Student: I'd like to learn what makes a nanobody better against one particular target, taking the changes one at a time. The target is a HicB family antitoxin of a type II toxin-antitoxin system, from Chloroflexota. Here are the two sequences.
Target: MNVDDYLQRPYTRILESDETGGWSARVLELEGCFSGGDTPDEANRNLSEAMSLWIEFQLEHGYEIPEPIDPATRWDEEDAPAARREAAPAA
Starting nanobody: QVQLQESGGGLVQAGGSLRLSCAASGNLSSFLAVGWYRQAPGKEREFVAGIVRGTGADYADSVKGRFTISRDNAKNTVYLQMNSLKPEDTAVYYCAVSKIAVGGFTPPMDYWGQGTQVTVSS

Modelled complex:
């Protein structure tokens, strides 16, 4: 897979405003992949650039690239409805 | 757009201390990363210290324990406290900022200051 293939995958982006009036963004699954901006749109565009560099570095050095985390499986099973938890496949 | 201006450089004897300041004309809080770099004559520019918002400070091995970077967003200023200075610390010191961070301070920085000379005599 190349950088563009990874960028098409459903990684989770987290955008937050801060007390100073700026915005920060990070990729949930990609530790150390951060961006900032004056607006959420700017922070998000900069995050795409940060992702490209992050992935390029991992590919260049043969390091692992984490898989995207499905939002449904990210939640703590204790917070999930009991029926959903009991419906989970037996191993 | 942001403009960065370093100050606080000068001549100091080995073992002495200096505090560098980097004043920003734009909103420093919108940048994720701030850092200090240095370049001695005939050498490549090298990383000295940096702060990535949310992850803390990082330092080049050659300055760990002697230099401390700090950031004052209210004053729109970045500082580098340099203690126990050595002749090999002689260089032009530059501050720089970036709107991205990738595993530290390895990406190209977006804006650079003009530099301030630090000279450490033996």
């Amino acid at each position: 897979m190349n950088v563009d293939d990874y960028l098409q995958r459903p990684y989770t982006r987290i955008l937050e405003s801060d007390e100073t009036g700026g915005w920060s963004a990070r990729v949930l699954e990609l530790e150390g992949c951060f961006s900032g901006g004056d607006t959420p749109d700017e922070a998000n565009r900069n995050l795409s650039e940060a992702m490209s560099l992050w992935i390029e570095f991992q590919l260049e050095h043969g390091y692992e690239i984490p898989e995207p985390i499905d939002p449904a499986t990210r939640w703590d099973e204790e917070d999930a409805p009991a029926a959903r938890r009991e419906a989970a496949p037996a191993a | 757009q942001v403009q960065l201006q370093e100050s606080g450089g000068g001549l100091v004897q080995a073992g002495g201390s200096l505090r560098l300041s980097c004043a920003a004309s734009g909103n420093l809080s919108s940048f994720l990363a701030v850092g200090w770099y240095r370049q001695a004559p005939g050498k490549e520019r090298e990383f000295v210290a940096g702060i990535v918002r949310g992850t803390g400070a990082d330092y080049a091995d050659s300055v760990k324990g002697r230099f401390t970077i700090s950031r004052d967003n209210a004053k729109n200023t970045v500082y580098l406290q340099m203690n126990s200075l050595k002749p090999e610390d002689t260089a032009v010191y530059y501050c720089a900022v970036s709107k991205i961070a990738v595993g530290g301070f390895t990406p190209p920085m977006d804006y650079w200051g003009q530099g301030t000379q630090v000279t450490v005599s033996s």
What is this protein, and where does the nanobody sit?

Tutor: HicB antitoxins neutralize their partner toxin, HicA. The site combines a strand and a helix. The strand side offers Gly32 to Asp38, with Phe34 as its greasy spot and Asp38 as a charge; Asp18, Thr20 and Gly22 lie nearby. The helix contributes Glu42, Asn46, Glu49, Ala50, Leu53, Trp54 and Phe57. In the nanobody, numbered sequentially, CDR3 does most of the work: the backbones of Lys99, Ala101 and Gly103 hydrogen-bond with those of target Gly36, Phe34 and Gly32, while Ile100 and Val102 lean on the helix. Ser30 and Leu32 of CDR1 and Arg53 of CDR2 cover the strand side. The structures and the outcomes we discuss are all computed: each outcome is a structure prediction model's view of the interface, not a laboratory measurement.

Student: Start with CDR1. The first design carries two mutations, Ser30 to Tyr and Leu32 to Arg. Ser30 hydrogen-bonds with Asp38 and pairs backbone to backbone with Gly37; Leu32 rests on Phe34 and Ser35. What happens?

Tutor: The pair is disfavored by the calculation, so the starting nanobody remains the parent. Neither new side chain is placed with confidence. Possibly a charged Arg suits the Phe34 surface less than Leu does, but the two changes can't be separated here.

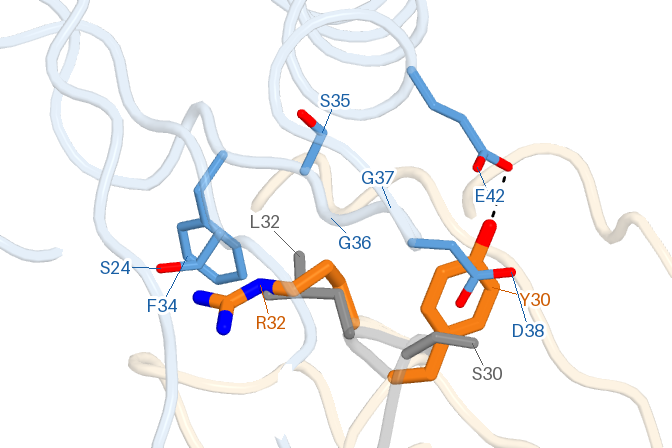
Ser30 to Tyr and Leu32 to Arg, old side chains gray and new ones orange, with target residues including Phe34, Ser35 and Asp38 in blue. The close-ups each come from a single predicted structure, whose polar contacts are dashed; only those that persist from model to model count as bonds in the text.

Student: Next, Val52 to Ile in CDR2 with Gly103 to Arg in CDR3. Val52 has no steady contact with the target, and Gly103 offers only its backbone hydrogen bond with Gly32.

Tutor: Predicted affinity rises strongly, and this design becomes the parent. Arg103 keeps the backbone bond and lays its side chain against Phe57, while Ile52 makes just a faint contact with Phe34. A likely reason is the extra surface that Arg covers where Gly had no side chain, though the shares of the two mutations are unknown.

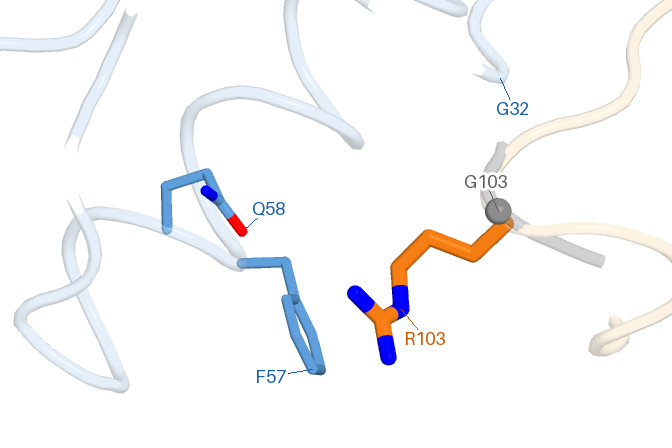
Gly103 to Arg, shown with target residues Gly32, Phe57 and Gln58.

Student: Then let's test that position alone: Arg103 to Glu. Arg103 currently touches Phe57 and holds Gly32 through its backbone.

Tutor: It is predicted to impair binding severely, so Arg103 stays. Glu103 retains the backbone bond and touches Gly32, but its contact with Phe57 is gone. Phe105 of the nanobody picks up Leu53 and Phe57, without rescuing the design. Since this is a single mutation, the loss belongs to it; a negative charge probably fits poorly on a target this rich in acidic residues.

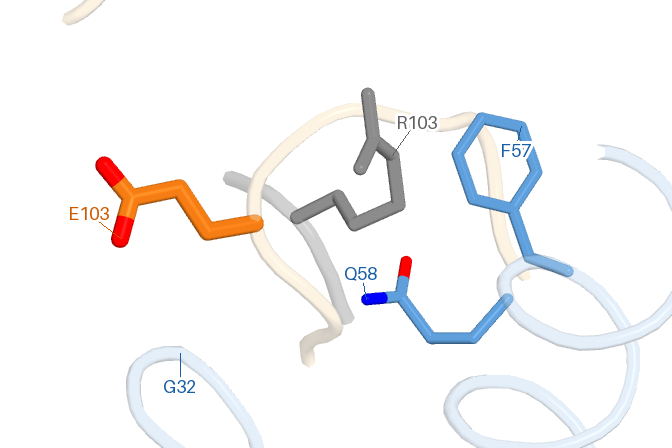
Arg103 to Glu, shown with target residues Gly32, Phe57 and Gln58.

Student: What about Pro108 to Asp, further along CDR3? Pro108 has no steady contact with the target.

Tutor: The calculation sees essentially no difference, and the parent is kept. Asp108 finds no steady contact either, which fits a position outside the working interface.

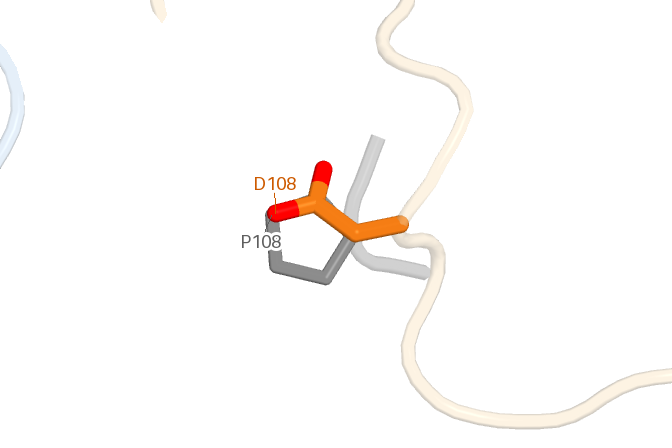
Pro108 to Asp, with no target residue close enough to be drawn.

Student: Now a design with Arg53 to Asn and Lys99 to Arg. Arg53 forms a salt bridge with Asp18 and its side chain hydrogen-bonds to the backbone of Trp23. Lys99 has a salt bridge with Glu42 and a backbone bond with Gly36.

Tutor: Together they are expected to reduce affinity, so neither is adopted. Asn53 makes no steady contact. Arg99 actually looks busier, bridging both Asp38 and Glu42 and touching Asn46. The loss of the charge pair with Asp18 may outweigh that gain, but the pairing leaves this unproven. Arg103 also shifts from Phe57 towards Glu31.

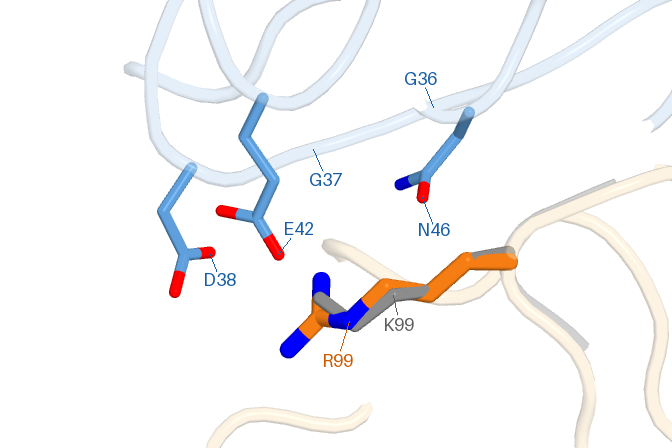
Lys99 to Arg, shown with target residues including Gly36, Asp38, Glu42 and Asn46.

Student: Ser30 to Thr with Ala101 to Val looks gentler. Ser30 still bonds to Asp38 and to the backbone of Gly37, and Ala101 touches Phe34 while pairing with its backbone.

Tutor: Gentle or not, predicted affinity falls, and the parent stands. Thr30 keeps Asp38 but no longer shows the backbone bond with Gly37. Val101 keeps both of Ala101's contacts. The missing backbone bond is one plausible cause; the contacts can't rule out a cost from Val101.

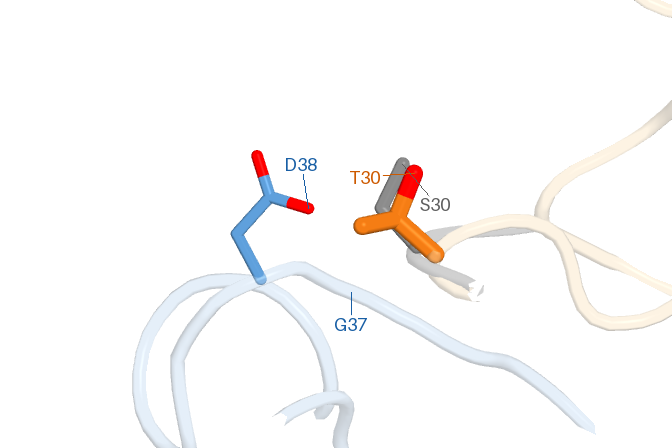
Ser30 to Thr, shown with target residues Gly37 and Asp38.

Student: Suppose Ser30 becomes Leu and Leu32 becomes Tyr. That trades the polar residue beside Asp38 for a greasy one, and puts an aromatic ring where Leu32 meets Phe34 and Ser35.

Tutor: This one is strongly disfavored by the calculation, and the parent is unchanged. Tyr32 holds Phe34 and Ser35 and adds Gly36, yet Leu30 loses both hydrogen bonds and rests on Gly22. Arg53 drops its salt bridge with Asp18 as well, and Arg103 leaves Phe57. Losing polar partners around Asp38 and Asp18 is a reasonable explanation, with the blame still shared.

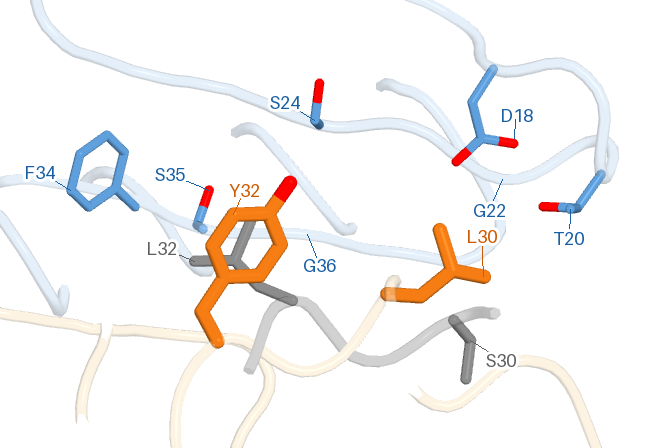
Leu32 to Tyr and Ser30 to Leu, shown with target residues including Asp18, Gly22, Phe34 and Ser35.

Student: Lys99 to Arg returns, this time with Arg103 to Gly. In the parent, Lys99 bridges to Glu42 and Arg103 covers Phe57.

Tutor: Binding is predicted to suffer badly, so the parent keeps both residues. Arg99 now touches Asn46 but shows no salt bridge, and Gly103 has only its backbone bond with Gly32. Removing the Arg103 side chain bares Phe57, which probably contributes.

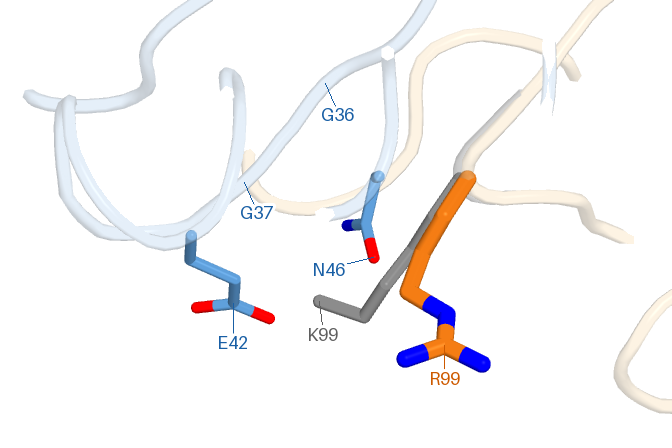
Lys99 to Arg, shown with target residues Gly36, Gly37, Glu42 and Asn46.

Student: And Asn27 to Leu with Ser30 to Tyr? Asn27, early in CDR1, has no steady contact; Ser30 has its bonds to Asp38 and Gly37.

Tutor: The combination is expected to reduce affinity and is not carried forward. Leu27 does gain Thr20, but Tyr30 sits on Gly22 instead of bonding to Asp38 and Gly37. Arg53 again loses Asp18. One new greasy contact seems a poor exchange for those polar ones.

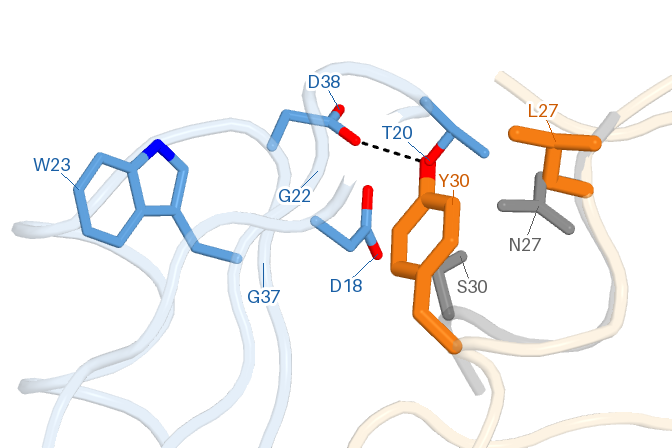
Ser30 to Tyr and Asn27 to Leu, with the old binder laid onto the new pose, beside target residues including Thr20, Gly22, Gly37 and Asp38.

Student: Here is a single mutation: Ala101 to Gly. Ala101 touches Phe34 and pairs with its backbone.

Tutor: A very small change, yet predicted affinity drops sharply, and Ala101 is retained. Gly101 is no longer confidently positioned at all. Gly has no side chain to set against Phe34 and is more flexible, so the central stretch of CDR3 may be less well held.

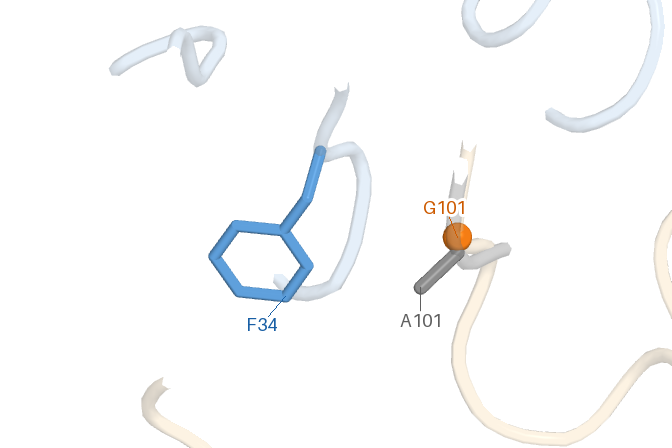
Ala101 to Gly, shown with target residue Phe34.

Student: Then Asn27 to Ile with Ile100 to Val. Asn27 is idle, while Ile100 nestles against Ser35, Asn46 and Ala50.

Tutor: The calculation disfavors it, and the parent holds. Ile27 reaches Gly21. Val100 keeps Asn46 and Ala50 and adds Glu49, but loses Ser35. Val is slightly smaller than Ile, so it may fill the space between strand and helix less well; the evidence for that is thin.

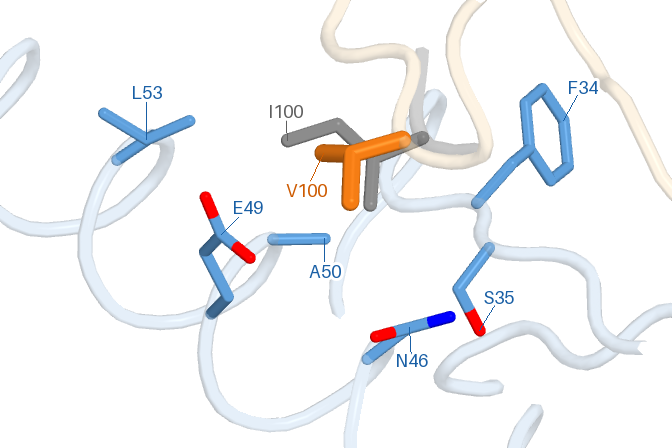
Ile100 to Val, shown with target residues including Ser35, Asn46, Glu49 and Ala50.

Student: Ser30 to Leu with Leu32 to Arg: one polar residue turned greasy, one greasy residue turned charged. The parent has Ser30 on Asp38 and Gly37, and Leu32 on Phe34 and Ser35.

Tutor: It is predicted to impair binding heavily, so the parent stays. The model can't settle either side chain. Both mutations seem mismatched in polarity with what lies opposite, which is the likeliest reading.

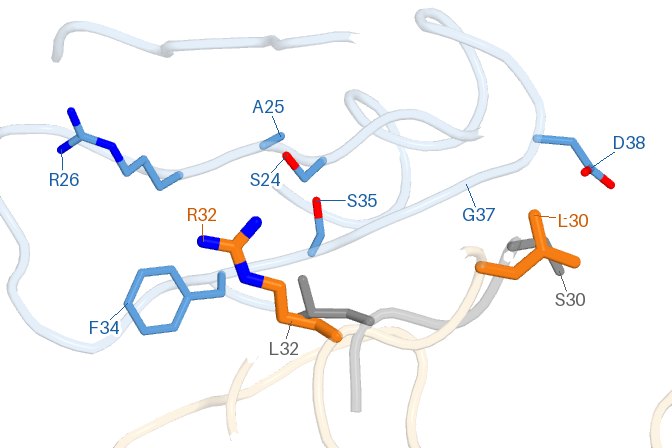
Leu32 to Arg and Ser30 to Leu, shown with target residues including Phe34, Ser35, Gly37 and Asp38.

Student: What if Ala101 to Gly is joined by Arg103 to Thr? These residues meet Phe34 and Phe57 respectively, each with a backbone bond to the strand.

Tutor: Predicted affinity again falls by a wide margin, and nothing is adopted. Neither residue has a trustworthy position. Gly101 alone was already very costly, so Thr103's own effect stays hidden.

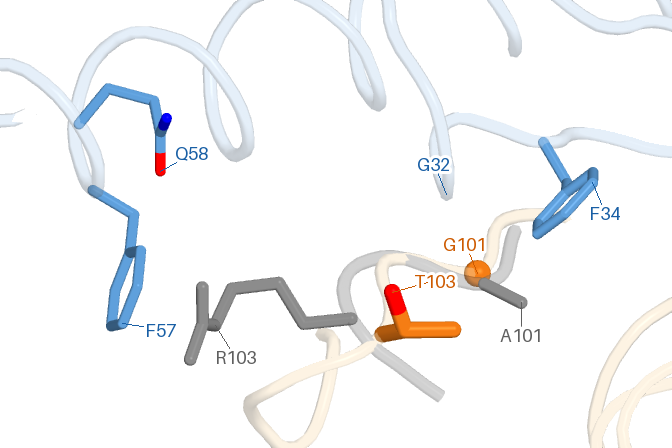
Arg103 to Thr and Ala101 to Gly, shown with target residues Gly32, Phe34, Phe57 and Gln58.

Student: Asn27 to Ser with Ala101 to Glu puts a charge beside Phe34, where Ala101 sits now. Asn27 still touches nothing steadily.

Tutor: The calculation comes down strongly against it, and the parent remains. Both new residues are left without a clear placement. A negative charge facing an aromatic ring is a likely problem, although residue 27 changed too.

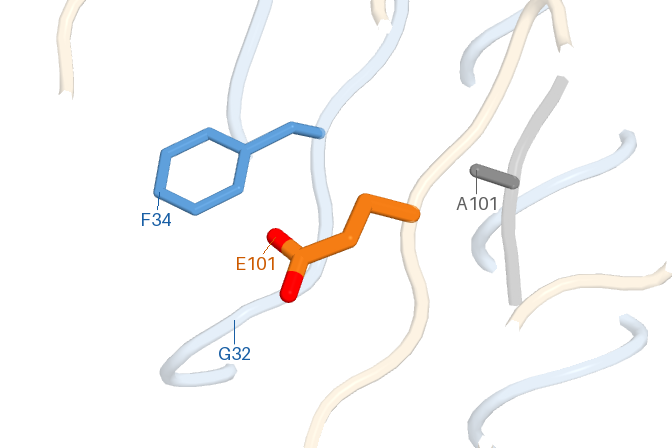
Ala101 to Glu, shown with target residues Gly32 and Phe34.

Student: Val102 to His is another single mutation. Val102 sits against Ala50, Leu53 and Trp54 on the helix.

Tutor: It is expected to reduce affinity greatly, so Val102 stays. His102 still meets Leu53 and Trp54 but not Ala50; Ile100 loses Ser35, and Arg103 its backbone bond with Gly32. A polar ring probably suits this mostly nonpolar patch less than Val does.

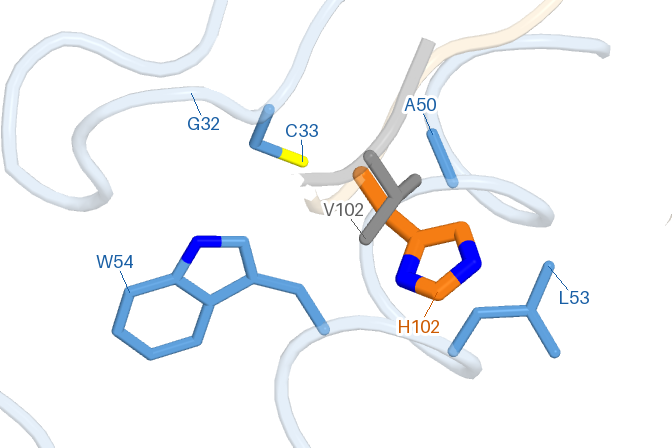
Val102 to His, shown with target residues including Ala50, Leu53 and Trp54.

Student: Leu32 to Ser and Ile100 to Trp shrink one greasy side chain and enlarge another. Leu32 covers Phe34 and Ser35; Ile100 covers Ser35, Asn46 and Ala50.

Tutor: Binding is predicted to worsen markedly, leaving the parent in place. Neither replacement is reliably located. Ser may be too small and polar for Phe34, and Trp too bulky for Ile100's place, but the design doesn't tell us which matters more.

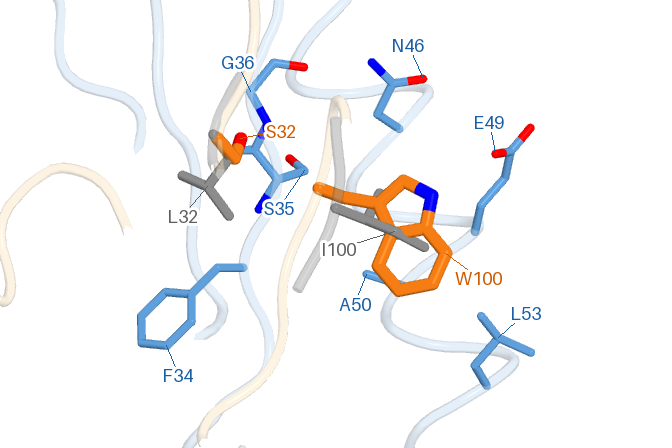
Ile100 to Trp and Leu32 to Ser, with the variant laid onto the earlier design's pose, beside target residues including Phe34, Ser35, Asn46 and Ala50.

Student: Now Leu32 to Val with Asp58 to Glu. Leu32 rests on Phe34 and Ser35, while Asp58, in CDR2, has no steady contact.

Tutor: This pair is favored by the calculation, and it becomes the parent. Val32 keeps Phe34 and Ser35; Glu58 still touches nothing steadily. Nearby, Ser29 gains Asp18 and a side-chain hydrogen bond to the backbone of Gly22. Val preserves the nonpolar cover, but the contacts don't clearly explain the gain or divide it between the two.

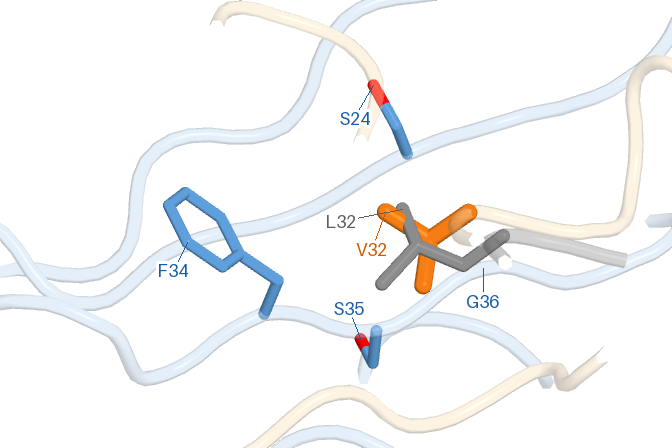
Leu32 to Val, shown with target residues Ser24, Phe34, Ser35 and Gly36.

Student: Next is Ile52 to Val with Arg103 to Gly, undoing two earlier changes. Ile52 now packs against Phe34. Arg103 touches Trp54 and Phe57, and its side chain hydrogen-bonds to Gln58 and to the backbone of Trp54.

Tutor: Predicted affinity falls, and the parent keeps Ile52 and Arg103. Val52 still meets Phe34, whereas Gly103 has just the backbone bond with Gly32. The lost Arg side chain looks the likelier cause, since position 52 changes so little.

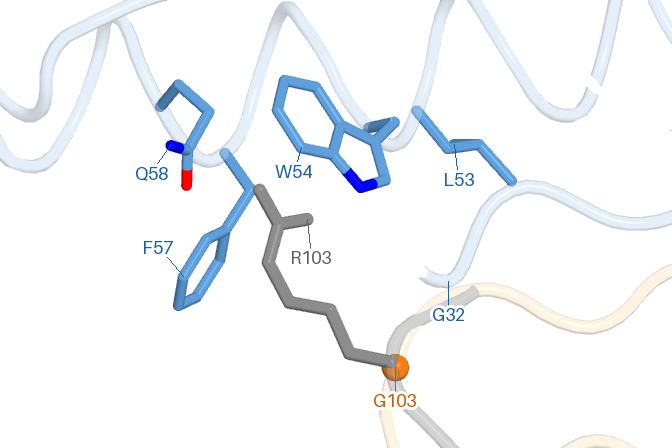
Arg103 to Gly, shown with target residues including Gly32, Trp54, Phe57 and Gln58.

Student: Let's go back to position 101, with Ala101 to Leu alone. Ala101 touches Phe34 and pairs with its backbone.

Tutor: It is predicted to improve binding, and the design replaces the parent. Leu101 keeps both contacts, and Arg53's side chain now bonds to the backbone of Gly22, though Ser29 gives up Asp18 and Gly22. Leu's larger nonpolar side chain probably covers Phe34 better than Ala's.

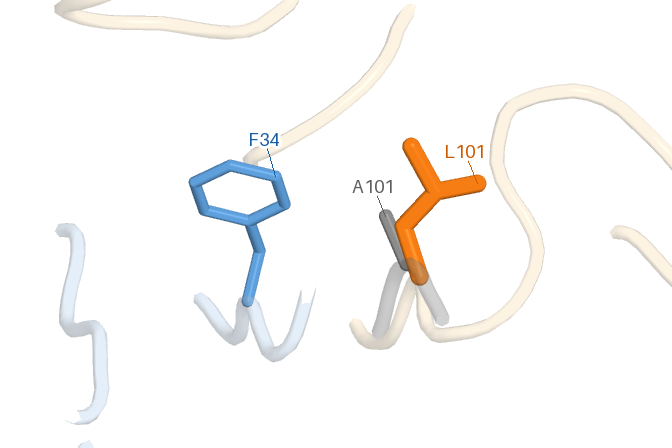
Ala101 to Leu, shown with target residue Phe34.

Student: So which design finishes on top?

Tutor: This last one, computed to be far better than the start. It carries Leu32 to Val, Val52 to Ile, Asp58 to Glu, Ala101 to Leu and Gly103 to Arg.
Best design: QVQLQESGGGLVQAGGSLRLSCAASGNLSSFVAVGWYRQAPGKEREFVAGIIRGTGAEYADSVKGRFTISRDNAKNTVYLQMNSLKPEDTAVYYCAVSKILVRGFTPPMDYWGQGTQVTVSS

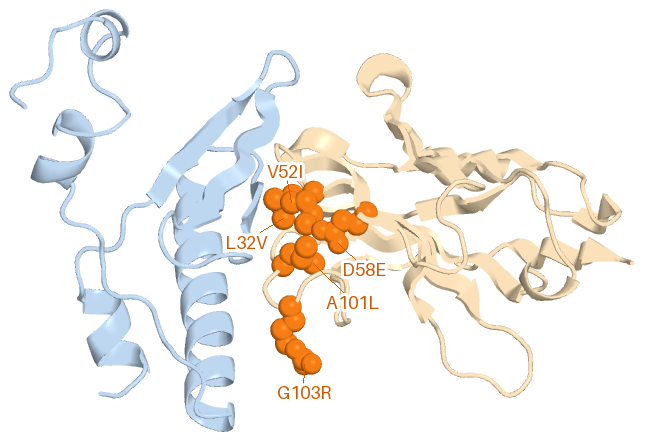
The whole final complex, target pale blue and nanobody pale orange, with the side chains that differ from the start as orange spheres.

Student: What, then, does this target want from a binder?

Tutor: The predictions favor a CDR3 that runs along the target's strand, with nonpolar side chains at 100 to 102. At 101, Leu beats Ala, and Gly alone is very costly; Glu fared badly too, in a pair. At 102, Val suits Ala50, Leu53 and Trp54, and His alone is a large loss. At 100, Ile is the safe choice, as Val and Trp appeared only in losing pairs.

At 103, they favor Arg, which covers Phe57. Glu there is clearly harmful on its own, and designs that replaced Arg with Gly or Thr also lost, though always alongside another mutation.

Around the acidic residues, keep positive charge: Arg53 for Asp18, Lys99 for Glu42. Replacing Lys99 with Arg never appeared in a winning design, but it was never tried alone. Position 30 seems to want Ser, near Asp38 and Gly37; Thr, Tyr and Leu all sat in losing pairs. Position 32 wants a modest nonpolar residue, Leu or Val, against Phe34, while Arg, Ser and Tyr there came only with losses.

Ile52 adds a little cover on Phe34, with its own value unproven, as is that of Glu58. Position 108 appears tolerant, judging by its one mutation. Greasy residues at 27 found new contacts without a predicted gain, a reminder that an added contact isn't automatically an improvement. Above all, the predictions favor avoiding negative charge at 103, and probably at 101, and not giving up the polar contacts with Asp18 and Asp38 for grease.